Biochemist: The target is NrdH-redoxin from Arthrobacter: MDPVSGPTPTLELITKNECHLCTDARAVVARVAADLGLAWSETGIDGDAGLTARYGEEIPVVLVDGVPRDFWHIDPVRLRTVLERSMGV

The starting nanobody, numbered sequentially along its chain, is: QVQLQESGGGLVQAGGSLRLSCAASGTISLIYQMGWYRQAPGKEREFVATINIDGSTDYADSVKGRFTISRDNAKNTVYLQMNSLKPEDTAVYYCAVHVDDEPAKIYWGQGTQVTVSS

This is the structural model for those sequences.
């Protein structure tokens, strides 16, 4: 079976204003994404009641293919492993 | 399916110390991170400290040098040693654990009150 399901995963970081852990999380996500040649996006919860209700006490949150994979202090090794599995490598 | 039990809160004079504990029980896979947050009256819950599975730590600037987080993986327990306490440290302290589930999940304790009198 050929795993053609190793396409590009989506990678998103959920943040908020005045967030102690978000600066380091952003740096980790950016570095891992660059190493793997992946685009990523950042979504702030501020002013969005739905996002605040869902994520407000978990920030920062890393989503891969829309699924939470890491919170708070983002582990670059674990994130890379999760992304590589999604890419089929 | 994970339950958290905090203990160690109480009333203490400024300059004093307290040690908080939080034990996780239930059906527990891997706990990646354990941490402490706090919420003072009229304020949003704020980050205090985290400790990763590899032992690395992060602290809020307001507690660096005074608070020490540690974990005992055999007991699935996280600790917060709070020294040189200030009235500004008065809050409900919540433990939280990041469990490796699919999707990944955070469990929160019910909180323990810490009151620092001047």
């Amino acid at each position: 079976m050929d795993p053609v399901s190793g396409p590009t995963p989506t990678l998103e970081l959920i943040t908020k204003n005045e967030c102690h852990l978000c600066t380091d999380a952003r740096a980790v996500v950016a570095r891992v994404a660059a190493d793997l040649g992946l685009a990523w996006s950042e979504t702030g919860i501020d002013g969005d009641a739905g996002l605040t209700a869902r994520y407000g006490e978990e920030i920062p949150v890393v989503l891969v293919d829309g699924v939470p994979r890491d919170f708070w202090h983002i582990d670059p090794v674990r994130l890379r492993t999760v992304l590589e599995r999604s890419m089929g490598v | 399916q994970v339950q958290l039990q905090e203990s160690g809160g109480g009333l203490v004079q400024a300059g004093g110390s307290l040690r908080l504990s939080c034990a996780a029980s239930g059906t527990i896979s891997l706990i990646y991170q354990m941490g402490w947050y706090r919420q003072a009256p009229g304020k949003e819950r704020e980050f205090v400290a985290t400790i990763n599975i590899d032992g690395s730590t992060d602290y809020a600037d307001s507690v660096k040098g005074r608070f020490t987080i540690s974990r005992d993986n055999a007991k699935n327990t996280v600790y917060l040693q709070m020294n040189s306490l200030k009235p500004e440290d008065t809050a409900v302290y919540y433990c939280a654990v990041h469990v490796d589930d699919e999707p990944a999940k955070i469990y929160w304790g019910q909180g323990t009150q810490v009151t620092v009198s001047s």

Structural biologist: However plausible they seem, all the structures and binding effects here are computed predictions, not measurements.

Biochemist: What happens with Q33A in the binder's CDR1 and Y59S in CDR2?

Structural biologist: The variant scores below the parent, the best design so far, and cannot be placed reliably on the target. Q33 hydrogen-bonds to target D70 and the backbone of F71 and H73, and lies against W72 and H73. Alanine cannot make those side-chain bonds, whereas Y59 bonds to target H20 through its backbone. That casts suspicion on Q33A, though neither edit is tested alone.

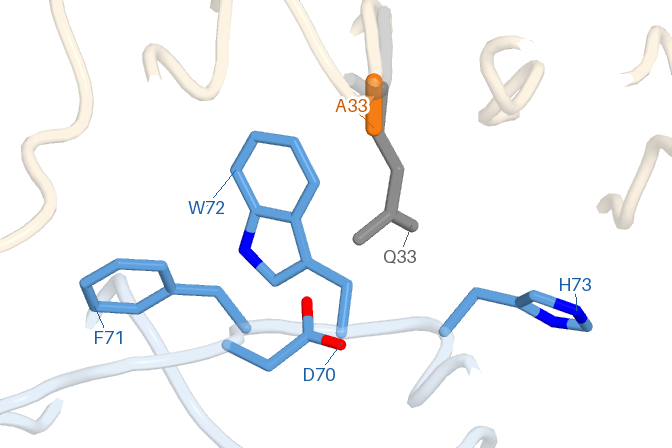
Q33A near target D70, F71, W72 and H73, with the old side chain gray, the new one orange and target residues blue. These views use one predicted model apiece and draw its polar contacts as dashes; the discussion ignores those that don't recur across predictions.

Biochemist: And Y32R in CDR1 with D54Y in CDR2?

Structural biologist: This pair scores above the parent and replaces it. Y32 hydrogen-bonds to target R78; R32 still rests against R78, despite their like charges, and forms a salt bridge with target D75. Y54 grazes D75, where the aspartate has no stable contact. Adding a positive charge and removing a negative one may both suit this acidic spot.

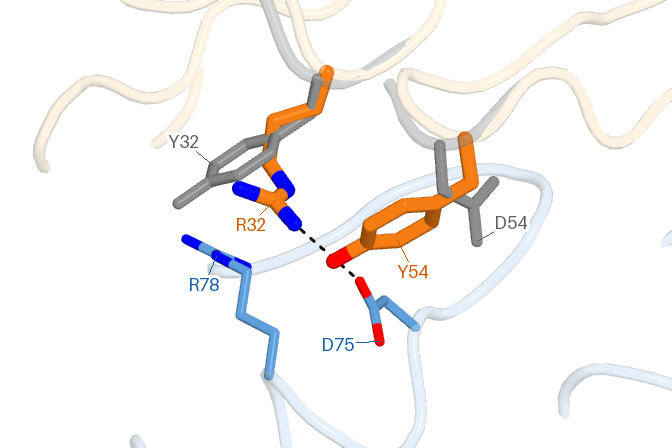
Y32R and D54Y with target D75 and R78.

Biochemist: What about T50S and Y54F, both in CDR2?

Structural biologist: They score below the parent. S50 gains a hydrogen bond to target H73 in place of threonine's light touch on W72, while F54, lacking the hydroxyl, loses touch with D75. Either loss might outweigh the new bond.

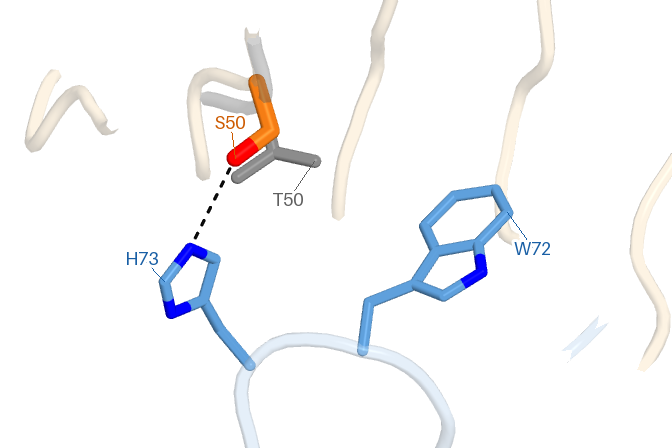
T50S with target W72 and H73.

Biochemist: How does A96V, at the base of CDR3, fare?

Structural biologist: It scores below the parent. Valine contacts target W72 as alanine does, but the binder's framework Y37 no longer packs against that ring. The extra bulk probably disturbs how the tryptophan sits.

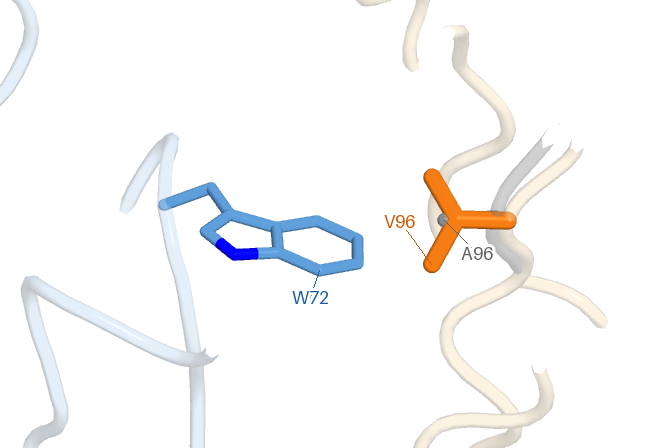
A96V beside target W72.

Biochemist: What do H98N and A104I do in CDR3?

Structural biologist: Together they score far below the parent. H98 lies against target D70, F71 and W72, and asparagine keeps only W72. I104 adds D70 to alanine's contacts with target R69 and F71, but the backbone-to-backbone hydrogen bond with P68 disappears. Both changes could loosen the loop's fit.

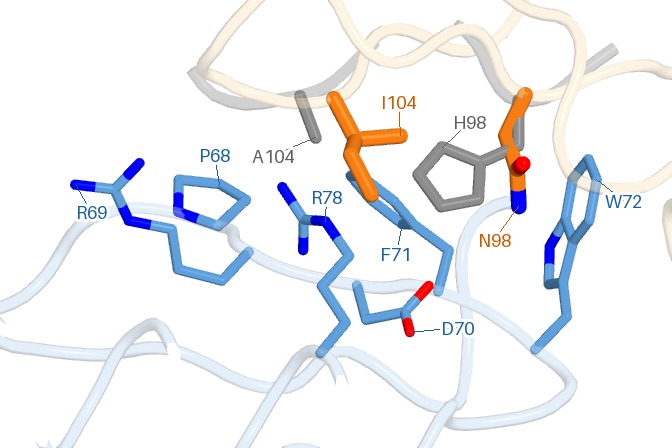
A104I and H98N with target P68, R69, D70, F71, W72 and R78.

Biochemist: And R32N with I106E in CDR3?

Structural biologist: That variant scores far below the parent, with no dependable binding geometry. Asparagine cannot keep the salt bridge to target D75. I106 nestles against target E58, F71 and W72, so glutamate would put a negative charge beside an acid and two aromatic rings. Either could be costly.

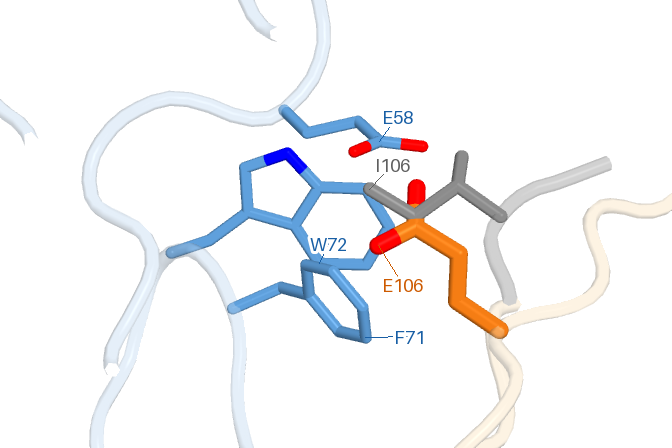
I106E near target E58, F71 and W72.

Biochemist: What about A96Y with I106F?

Structural biologist: Far below the parent is where it scores, and its position on the target is uncertain. Both original residues touch target W72, so two added rings may crowd it, but there are no trustworthy contacts to confirm that.

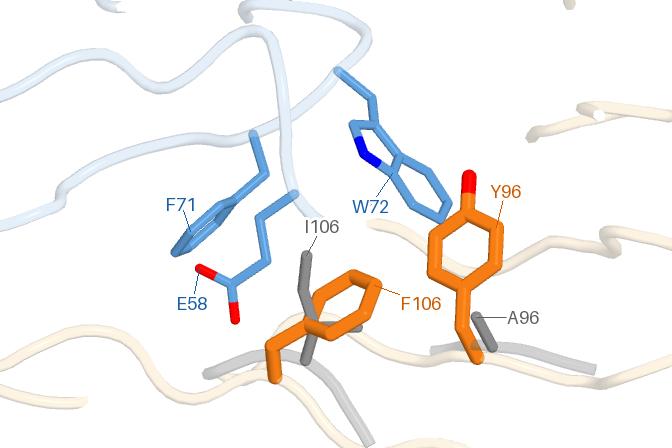
I106F and A96Y near target E58, F71 and W72.

Biochemist: And H98K by itself?

Structural biologist: It scores far below the parent and yields no convincing complex. Lysine might seem a partner for target D70, but histidine also lies against F71 and W72. I infer that its compact ring fits there in a way a flexible, charged chain cannot.

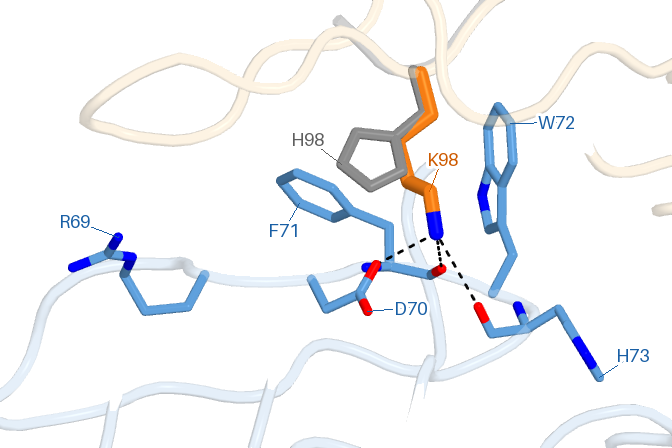
H98K near target R69, D70, F71, W72 and H73.

Biochemist: How do S56D and D58I in CDR2 compare?

Structural biologist: They score above the parent, and both carry forward. D58 hydrogen-bonds to target H20 but sits close to the like-charged D24. Isoleucine gives up that bond, removes the charge and packs against target L21 and H73. D56 brushes H73, where serine has no lasting contact, and binder Y54 gains a hydrogen bond to target D75. Trading repulsion for nonpolar contact is a plausible reason, though the credit cannot be divided.

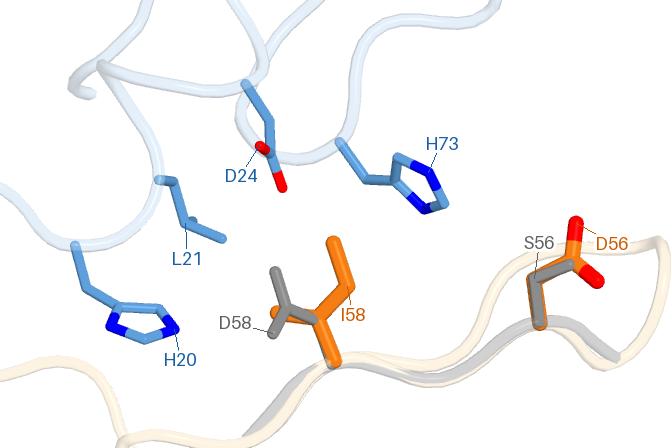
D58I and S56D with target H20, L21, D24 and H73.

Biochemist: What does T50I do?

Structural biologist: It scores above the parent and becomes the new one. Threonine only skims target W72 and H73, whereas isoleucine packs against W72. A larger nonpolar side chain seems to fill the space beside the ring, which also fits the earlier result with serine.

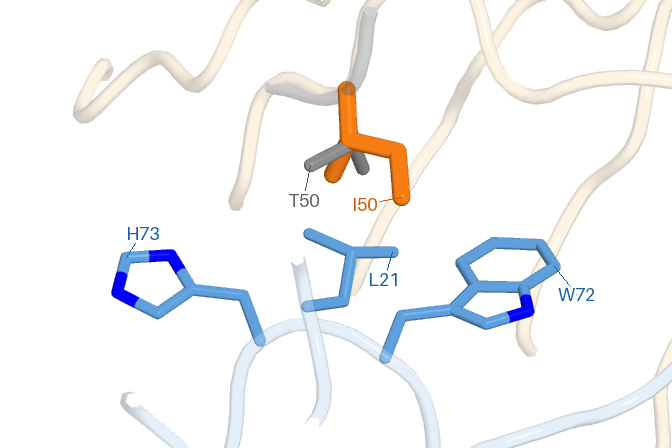
T50I with target L21, W72 and H73.

Biochemist: And P103E in CDR3?

Structural biologist: The variant scores below the parent. Proline rests on target P68, and glutamate touches both P68 and V67, so the contacts don't explain the drop. Proline may help hold the loop's shape.

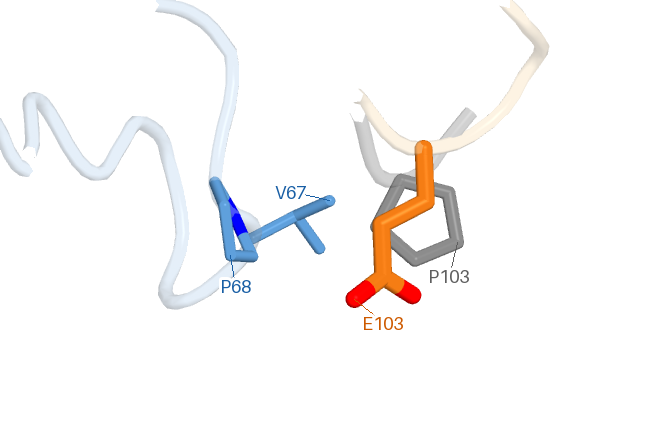
P103E with target V67 and P68.

Biochemist: What about the reversion R32Y?

Structural biologist: Tyrosine scores below the arginine parent. It hydrogen-bonds to target D75 and lies against it, but loses the salt bridge and the contact with R78. This isolates arginine's advantage in the current parent, probably from charge pairing and reach.

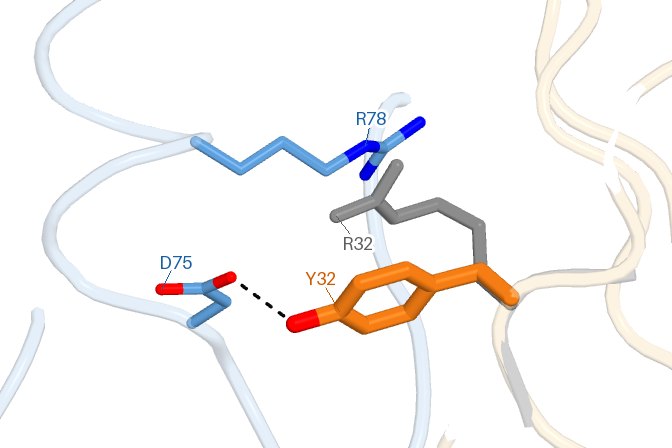
R32Y with target D75 and R78.

Biochemist: How about D100N and I106T in CDR3?

Structural biologist: The pair scores far below the parent. D100's salt bridge to target R78 becomes a hydrogen bond. T106 keeps isoleucine's neighbors and adds a hydrogen bond to target E58, and binder N52 settles against target H73. However, binder Y37 loses both its hydrogen bond and its packing with target W72. The gains apparently cannot offset the losses at R78 and W72.

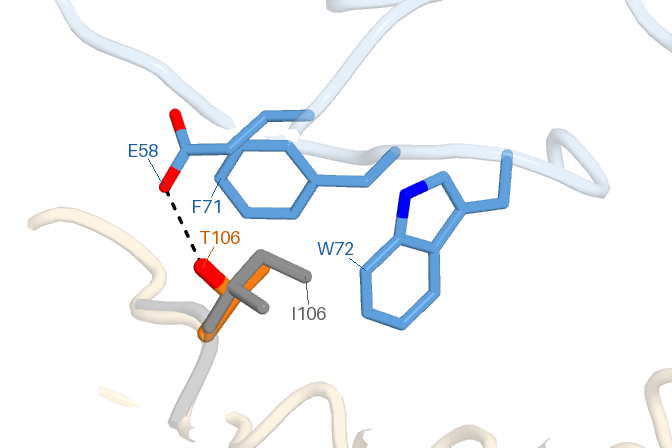
I106T with target E58, F71 and W72.

Biochemist: And R32K with I106F?

Structural biologist: These score far below the parent. Lysine keeps the bridge to target D75 and stays near R78's positive charge, but no longer packs against it. F106 touches the same target E58, F71 and W72 as isoleucine, so the contacts say little about the size of the drop. Both variants containing I106F fare poorly, hinting at a shape mismatch, though each has a second edit.

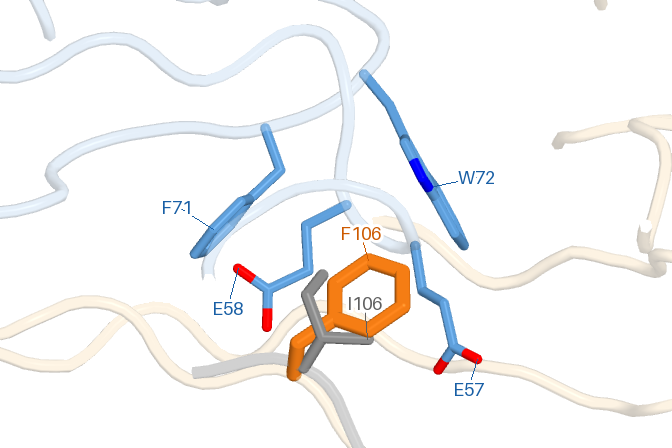
I106F with target E57, E58, F71 and W72.

Biochemist: What happens with Y54F and D100Y?

Structural biologist: This combination scores far below the parent. Y100 leans on target R78 without a salt bridge, and binder R32 stops packing there. F54 again loses the slight contact with target D75. Losing the charge pair is the likelier cause, but it is not isolated.

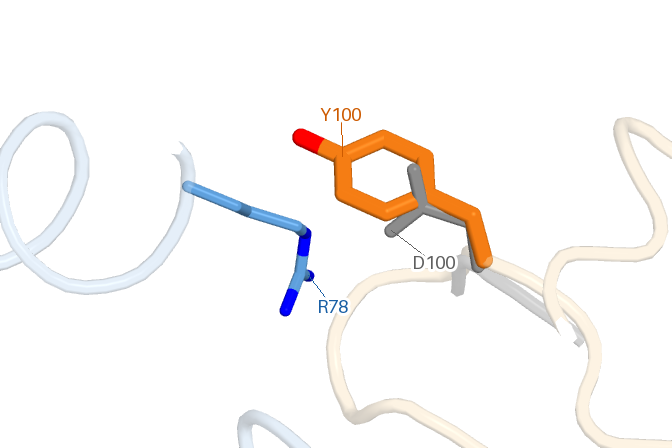
D100Y beside target R78.

Biochemist: And N52H in CDR2 with D100T?

Structural biologist: It scores far below the parent. H52 makes fuller contact with target H73 than asparagine does, but T100 hardly reaches R78. Every variant replacing D100 loses the salt bridge and falls sharply, suggesting that the charge matters, although all carry another edit.

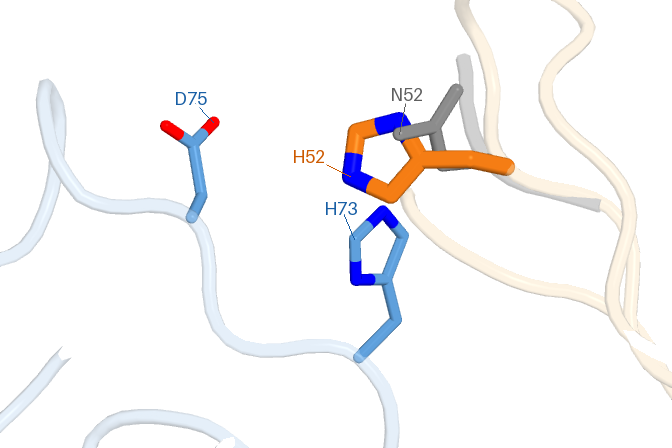
N52H with target H73 and D75.

Biochemist: Which design is best overall?

Structural biologist: The one carrying Y32R, T50I, D54Y, S56D and D58I. It scores far above the start and has a confidently predicted interface.

Its sequence is: QVQLQESGGGLVQAGGSLRLSCAASGTISLIRQMGWYRQAPGKEREFVAIINIYGDTIYADSVKGRFTISRDNAKNTVYLQMNSLKPEDTAVYYCAVHVDDEPAKIYWGQGTQVTVSS

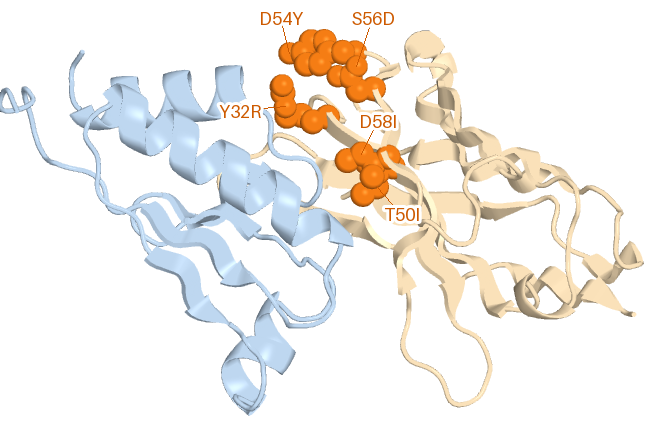
The whole final complex, with the target pale blue, the binder pale orange and side chains that differ from the start as orange spheres.

Biochemist: So what does this target want from a binder?

Structural biologist: The predictions favor a close fit around target F71, W72 and H73. On the binder, that means nonpolar isoleucines at 50 and 106, a small alanine at 96, histidine at 98, and hydrogen bonds from Q33 and Y37. Nonpolar I58 covers target L21, while P103 and A104 meet target P68, the alanine through its backbone.

Around this core, they favor complementary charges: binder R32 with target D75, and D100 with target R78. Binder R45 and E102 also pair with target E57 and R69, though neither is varied.

They argue against extra bulk at 96, lysine at 98 and replacing P103 with glutamate. Less certainly, since the edits come in pairs, they discourage an acid at 58, a neutral residue at 100, and polar or aromatic replacements for I106.